Q: The target is a DUF4440 domain-containing protein from Nocardia.

Target sequence: METQGFIDEIIDFHVAVTELFAGTAPDRAGAVDALLDRFDPEFTMITPVGGVLTKAGLRNLFQDGFGKTPDLVIDITEIVPIATTATSGLVRYAEFQRAGTDAILRRSTAYFVRAEGRVLWRHLHETFADS

Starting nanobody, numbered sequentially rather than by an antibody scheme: QVQLVETGGGLVQAGGSLRLSCAASGSTSGIKAMGWFRQAPGKEREFVATIEWILGYPYYADSVKGRFTISRDNGKNMVYLQMHSLKPEDTAIYYCAANVNSGGLLSDKYDYWGQGTQVTVSS

Folding the sequences together gives this model.
């Protein structure tokens, strides 16, 4: 089902992100590249601190962040498809992050495209949320 | 509540480097981001840099991009501002600030503030 593929990617991506930042990814040399392959070449993101990242900016973030947060836990909830077609999806969700005693809730809106049978992140907008 | 203490300010010649530190204490578990602001005499306080508290997404004012680096020490409640290629126009009191309740770059989005540390860049 087209919608389920976008939902599955949201969940699977955050597992991979957790493994990268926690340093538990099985192939450190390839983990950054594998994570970046999930993104469309034209990907952009508005971060919760107000920055705009491109795919190149994500590469820097993932490279610098590898293994830096060994106790990271990410829980994804409140996944709501807003609009989907056979080849695209706009989905919102909540992301709860914990690292030690630190905790942040984000609310995210993601836009996906399908290319050659693959789900790719095309745009992401995230905000801090009050819990 | 959160207490913030800056250190590392001082006098430096143009082209030089300084590293500012900010120690956070108290009820730090609610911090979403920490940032640096600066205020020169007779000017409004301006944004310098911010860092997302868990995954470390940085963001910089255009005037400092490429010259300044914000970072967080994992396992510590410390934020750093590494400053390189300092210019006389960087002269200001530098304030550390913590965002607990709301996001954004504007100074009114930051709930807790340090006392500030003076940075003076001589020609």
């Amino acid at each position: 089902m087209e919608t389920q593929g976008f939902i599955d990617e949201i969940i699977d991506f955050h597992v991979a992100v957790t493994e990268l930042f926690a340093g538990t990814a099985p192939d450190r040399a390839g983990a950054v590249d594998a994570l970046l392959d999930r993104f469309d070449p034209e990907f952009t993101m508005i971060t919760p601190v107000g920055g705009v990242l491109t795919k190149a900016g994500l590469r820097n973030l993932f490279q610098d962040g590898f293994g830096k947060t060994p106790d990271l836990v990410i829980d994804i909830t409140e996944i709501v498809p807003i609009a989907t077609t056979a080849t695209s999806g706009l989905v919102r969700y909540a992301e709860f992050q914990r690292a030690g005693t630190d905790a942040i809730l984000r609310r995210s809106t993601a836009y996906f495209v399908r290319a050659e049978g693959r789900v790719l992140w095309r745009h992401l907008h995230e905000t801090f949320a009050d819990s | 509540q959160v207490q913030l203490v800056e250190t590392g300010g001082g006098l430096v010649q143009a082209g030089g480097s300084l590293r500012l530190s900010c120690a956070a204490s108290g009820s730090t578990s609610g911090i979403k981001a920490m940032g640096w602001f600066r205020q020169a005499p007779g000017k409004e306080r301006e944004f310098v840099a911010t860092i997302e508290w868990i995954l470390g997404y940085p963001y910089y004012a255009d005037s400092v991009k490429g010259r300044f680096t914000i970072s967080r020490d994992n396992g510590k409640n410390m934020v750093y501002l590494q400053m390189h290629s300092l210019k006389p126009e960087d002269t200001a009191i530098y304030y550390c600030a913590a965002n607990v309740n709301s996001g954004g770059l504007l100074s009114d989005k930051y709930d807790y503030w340090g006392q500030g540390t003076q940075v003076t860049v001589s020609s």

A: All structures and binding outcomes here come from computation, not experiment.

Q: The first mutant is I54H, in the binder's CDR2. I54 packs against target Q97, R98, D102, A103 and I104. Is the change predicted to be beneficial?

A: No, it is highly detrimental, and the model cannot place the binder reliably. A flat, polar histidine probably fits poorly where the branched, hydrophobic isoleucine sits.

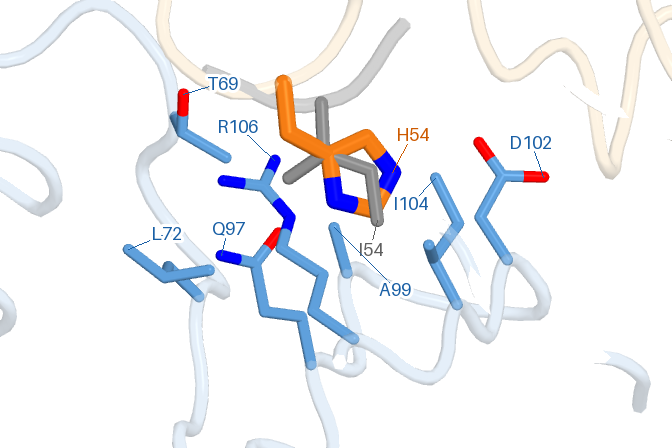
I54H near target Q97, A99, D102 and I104, with the old side chain gray, the new one orange and target residues blue. Only one of the repeated predictions is pictured each time, with dashes for its possible hydrogen bonds; the text goes by what most predictions agree on, which may be fewer bonds.

Q: Next come W53I and Y57R, both in CDR2. W53 packs against and hydrogen-bonds to target D102, while Y57 lies on target M45, T47, P48 and L61. Does predicted binding go down?

A: Yes, it goes down. I53 cannot make that hydrogen bond and only grazes D102. R57 keeps L61 and forms a salt bridge with target E126, but approaches the target's positive R106. Either change could be responsible.

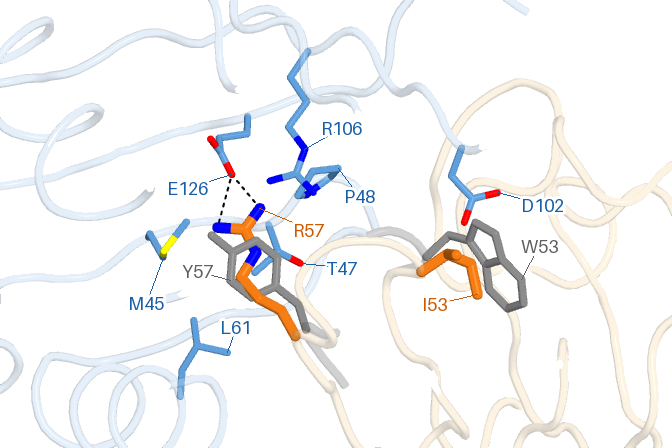
W53I and Y57R with target M45, T47, P48, L61, D102, R106 and E126.

Q: G30R changes a CDR1 glycine with no lasting target contact. Is this mutant a weaker or stronger partner in the model?

A: Apparently neither. R30 finds no stable partner either, and gains and losses elsewhere seem to cancel. The starting sequence remains the working design.

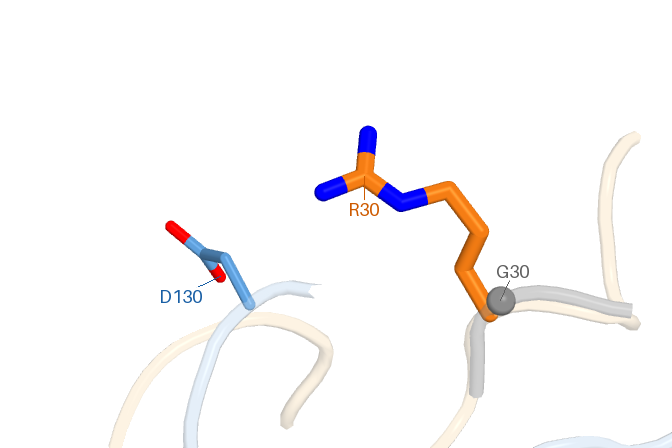
G30R with target D130.

Q: Now G30R is paired with A33L, also in CDR1, where A33 rests on target F128. Would predicted binding be unaffected?

A: No, it would rise, and this becomes the working design. L33 touches both V49 and F128 on the target, while R30 only brushes target A103 and S131. Binder S29 gains a backbone hydrogen bond with A103, and binder Y59 a hydrogen bond to target T47. Since G30R alone makes little difference, the likely cause is leucine filling a hydrophobic space better than alanine, perhaps helped by the pairing.

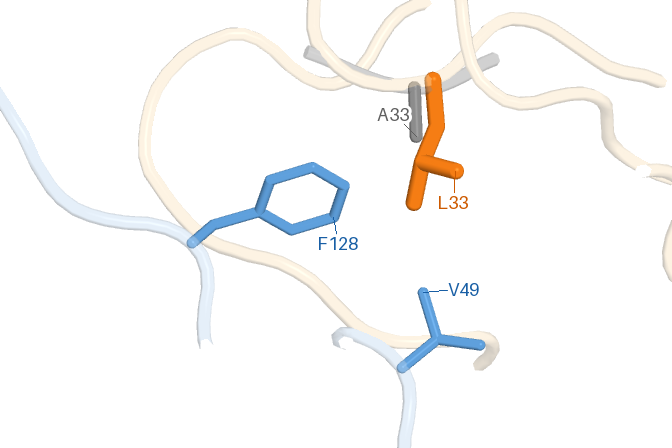
A33L with target V49 and F128.

Q: Take K32N in CDR1 with G103E in CDR3. K32 packs on target F128 and forms a salt bridge with target D130; G103 just skims target V49 and F128. Does the mutant gain or lose predicted affinity?

A: It loses a great deal, and the binder shifts position. N32 has no lasting contact, E103 only grazes target N60, and binder Y59 loses its hydrogen bond. Removing the salt bridge and adding an acid near hydrophobic residues could both contribute.

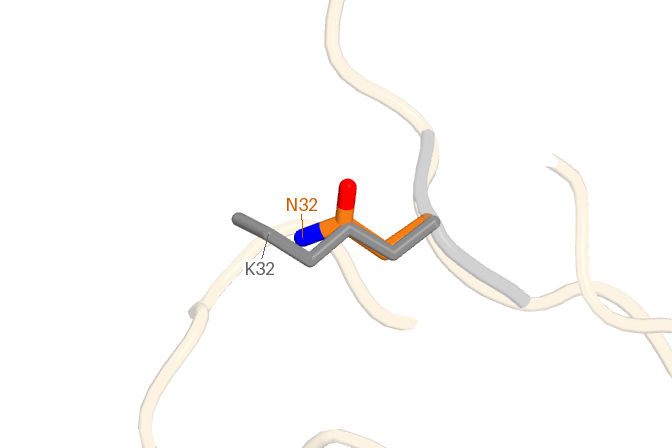
K32N, with the old binder laid onto the new pose and no target residue close enough to draw.

Q: K32A alone replaces that same lysine, the partner of target F128 and D130. Is complex formation favoured or disfavoured in the prediction?

A: Disfavoured. A32 packs on target I104 and F128, but the salt bridge is gone. Packing alone apparently cannot replace a positive charge that reaches D130.

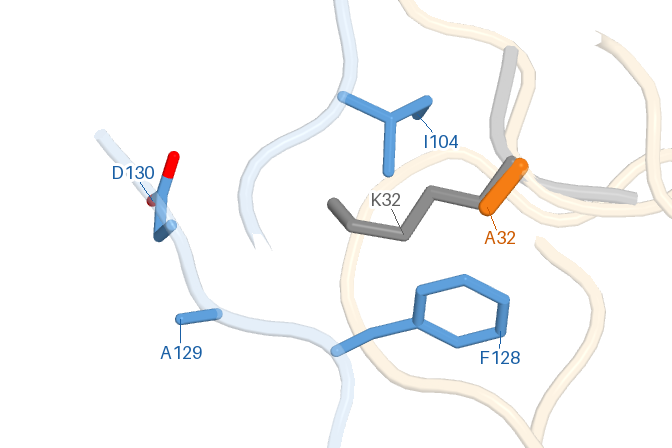
K32A with target I104, F128, A129 and D130.

Q: In CDR1, I31 makes only glancing contact with target I104. Can I31R be regarded as beneficial in the model?

A: Yes, and it joins the working design. R31 packs against target D102, adding a salt bridge and a backbone hydrogen bond. Binder T28 and R30 gain hydrogen bonds to target T101 and D102 respectively, although binder R72 gives up its own salt bridge to D102. An underused hydrophobic side chain becomes a charge partner, which probably anchors CDR1 to this target loop.

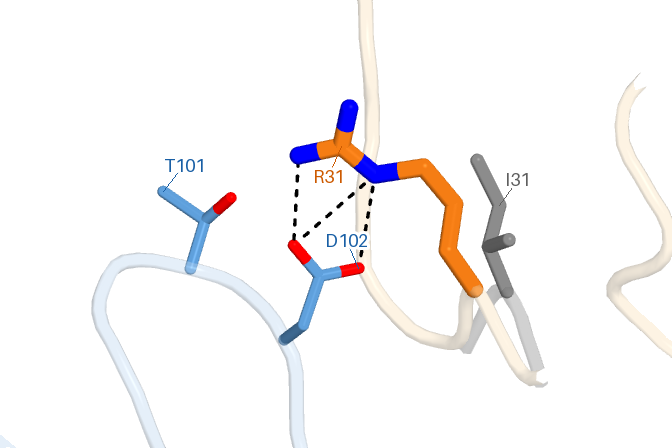
I31R with target T101 and D102.

Q: P58 in CDR2 has no regular contact with the target. After P58E, is binding expected to go down?

A: Yes, it goes down. E58 lies near the target's D64, so the negative charges probably repel. Losing proline's backbone constraint may also matter.

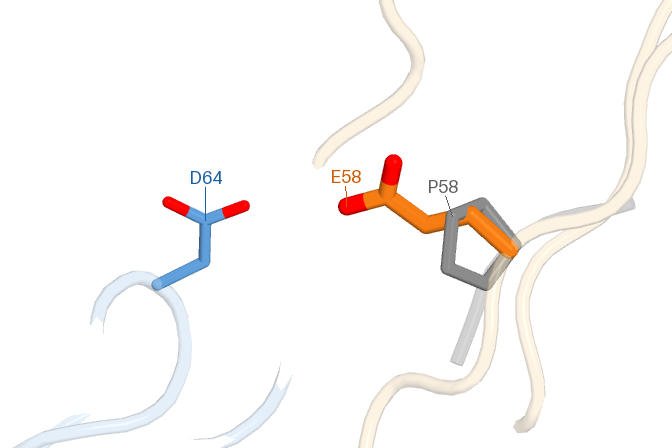
P58E with target D64.

Q: Consider Y57I with G103I. Binder Y57 now packs on target T47, L53 and L61, and binder G103 skims target V49 and F128. Is the predicted partner weaker or stronger?

A: Weaker, it appears. I103 packs on F128, but I57 retains only L61, and binder T28 loses a hydrogen bond to target T101. The reduced coverage at 57 is a plausible cause, though a bulky residue replacing the CDR3 glycine could also be at fault.

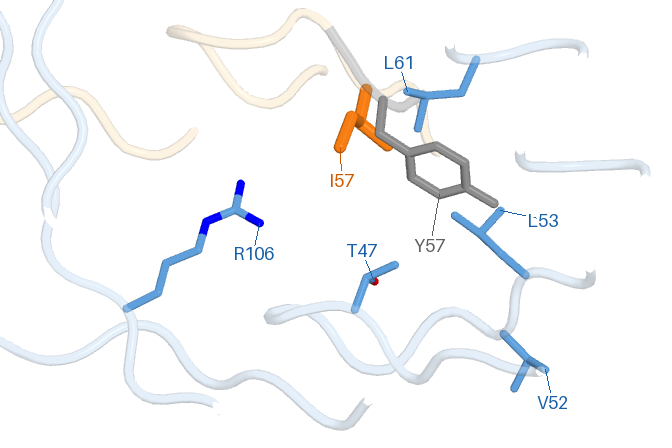
Y57I with target T47, V52, L53, L61 and R106.

Q: N99 in CDR3 makes no persistent target contact. Is it true that N99M would leave modelled binding unaffected?

A: No, binding would drop. M99 also stays off the target, and binder T28 loses a hydrogen bond to target T101. Direct contacts do not explain this; N99 may help shape the binder's loops.

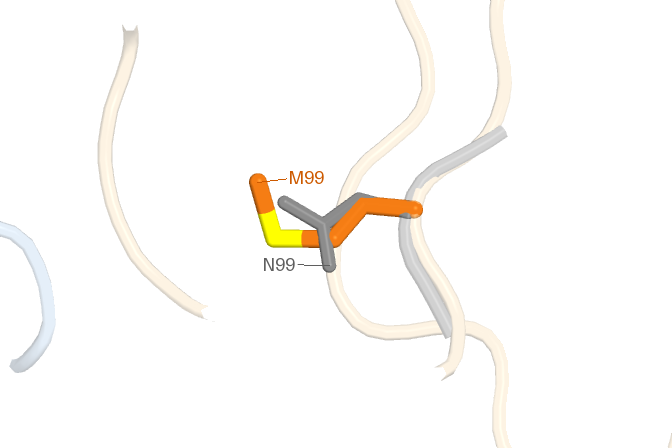
N99M, with no target residue close enough to draw.

Q: D108 in CDR3 also sits clear of the target. Tell me whether D108E gains or loses computed affinity.

A: Neither; it is essentially unchanged, and the change is not kept. E108 preserves the charge and still engages nothing on the target, which probably explains the tolerance.

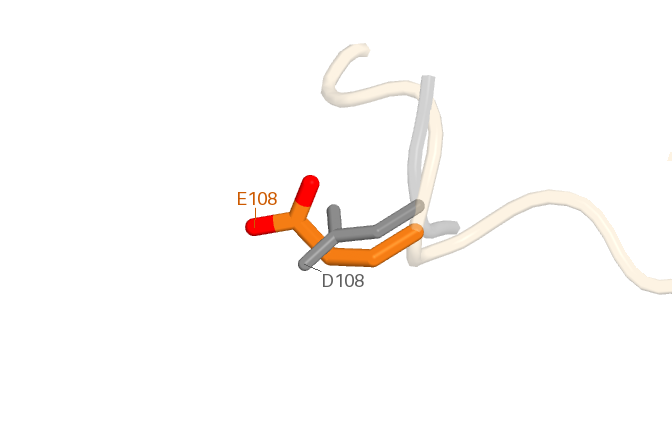
D108E, with no target residue near enough to show.

Q: Binder L33 packs on target V49, and E52 in CDR2 forms a salt bridge with target R106. Do L33N and E52D together favour or disfavour the predicted complex?

A: They disfavour it. D52 keeps the salt bridge and N33 touches target V49 and F128, but binder T28, R30 and R31 lose some of their hold on target T101 and D102. A polar amide may suit the hydrophobic patch poorly, or the shorter acid may pull the binder out of alignment.

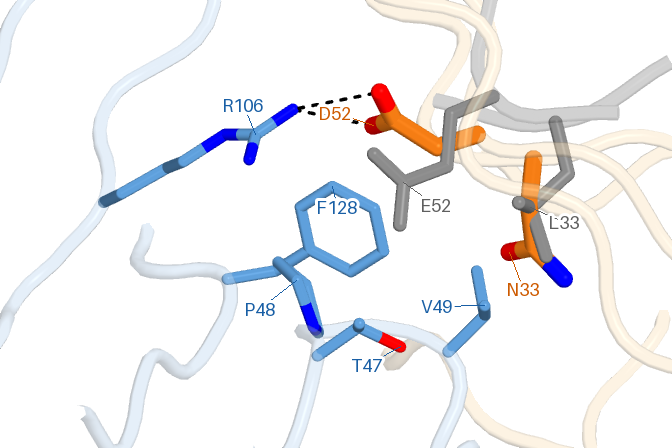
L33N and E52D with target T47, P48, V49, R106 and F128.

Q: Another mutant combines L33F with N101E in CDR3. L33 sits on target V49, and N101 lightly touches target D130. Is this expected to benefit engagement?

A: No, it is strongly detrimental. F33 packs on target V49 and F128, but E101 has no lasting contact. Binder K32 loses its salt bridge to D130, and binder S29 its backbone bond to target A103. The ring may be too large, or the new acid may clash in charge with D130; the pair cannot separate these explanations.

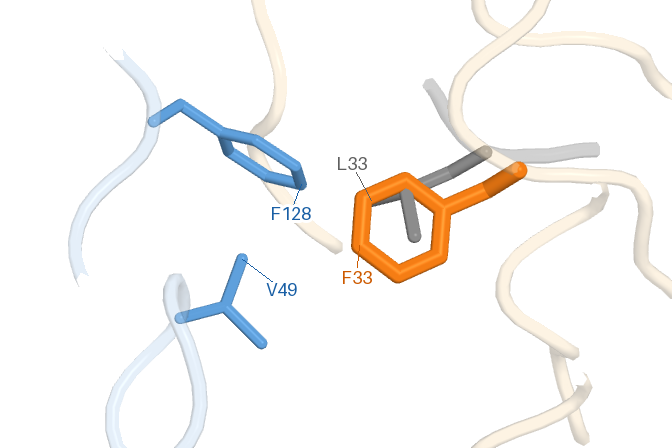
L33F with target V49 and F128.

Q: L105 in CDR3 packs on target V49. Does predicted binding fall with L105F?

A: Yes, it falls. F105 still packs on V49, so the contacts offer no clear reason. A rigid ring may simply fit less well than leucine.

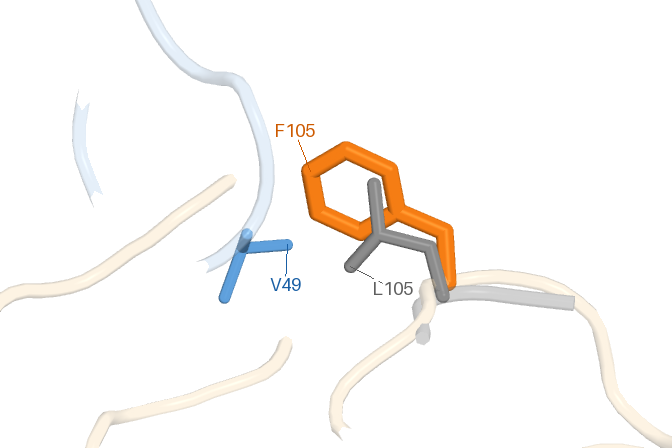
L105F with target V49.

Q: Y57L replaces the binder tyrosine lying on target T47, L53 and L61. Does it make a weaker or stronger partner in the prediction?

A: Stronger, it appears, so it enters the working design. L57 keeps the same partners, so the contacts alone do not explain the gain. Leucine may fit this mostly hydrophobic surface more snugly, reaching T47 and L53, which isoleucine misses in its double mutant.

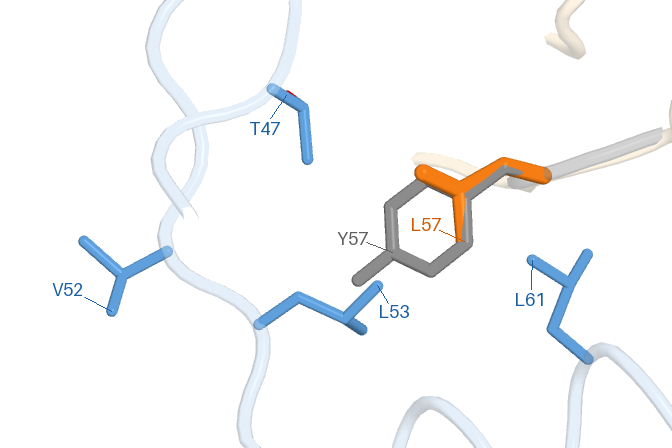
Y57L with target T47, V52, L53 and L61.

Q: Which design is best overall?

A: The one carrying G30R, I31R, A33L and Y57L. It is predicted to bind far better than the start, with a confidently modelled interface in which binder R30 now joins K32 in pairing with target D130.

Final sequence: QVQLVETGGGLVQAGGSLRLSCAASGSTSRRKLMGWFRQAPGKEREFVATIEWILGLPYYADSVKGRFTISRDNGKNMVYLQMHSLKPEDTAIYYCAANVNSGGLLSDKYDYWGQGTQVTVSS

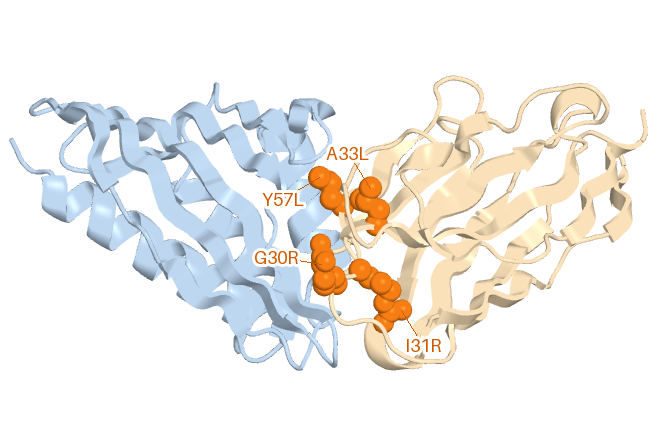
The final complex, with the target pale blue, the binder pale orange and side chains that differ from the start as orange spheres.

Q: What does this target want from a binder?

A: The predictions favour positive side chains facing its acids: arginine at binder 31 for D102, and lysine at 32 for D130. Binder E52 pairs with target R106 and W53 holds D102, though neither is changed in isolation.

They also favour medium-sized aliphatic side chains: leucine at binder 33 and 105 against target V49, leucine at 57 against T47, L53 and L61, and isoleucine at 54 beside Q97 and I104. Binder L55 on target F21 and L72, and Y59 on T47, add support but are untested.

They argue against histidine at binder 54, removing the charge at 32, an acid at 58, methionine at 99 and phenylalanine at 105. Asparagine or phenylalanine at 33, arginine or isoleucine at 57, and acids at 101 or 103 are also suspect, though that evidence comes only from double mutants.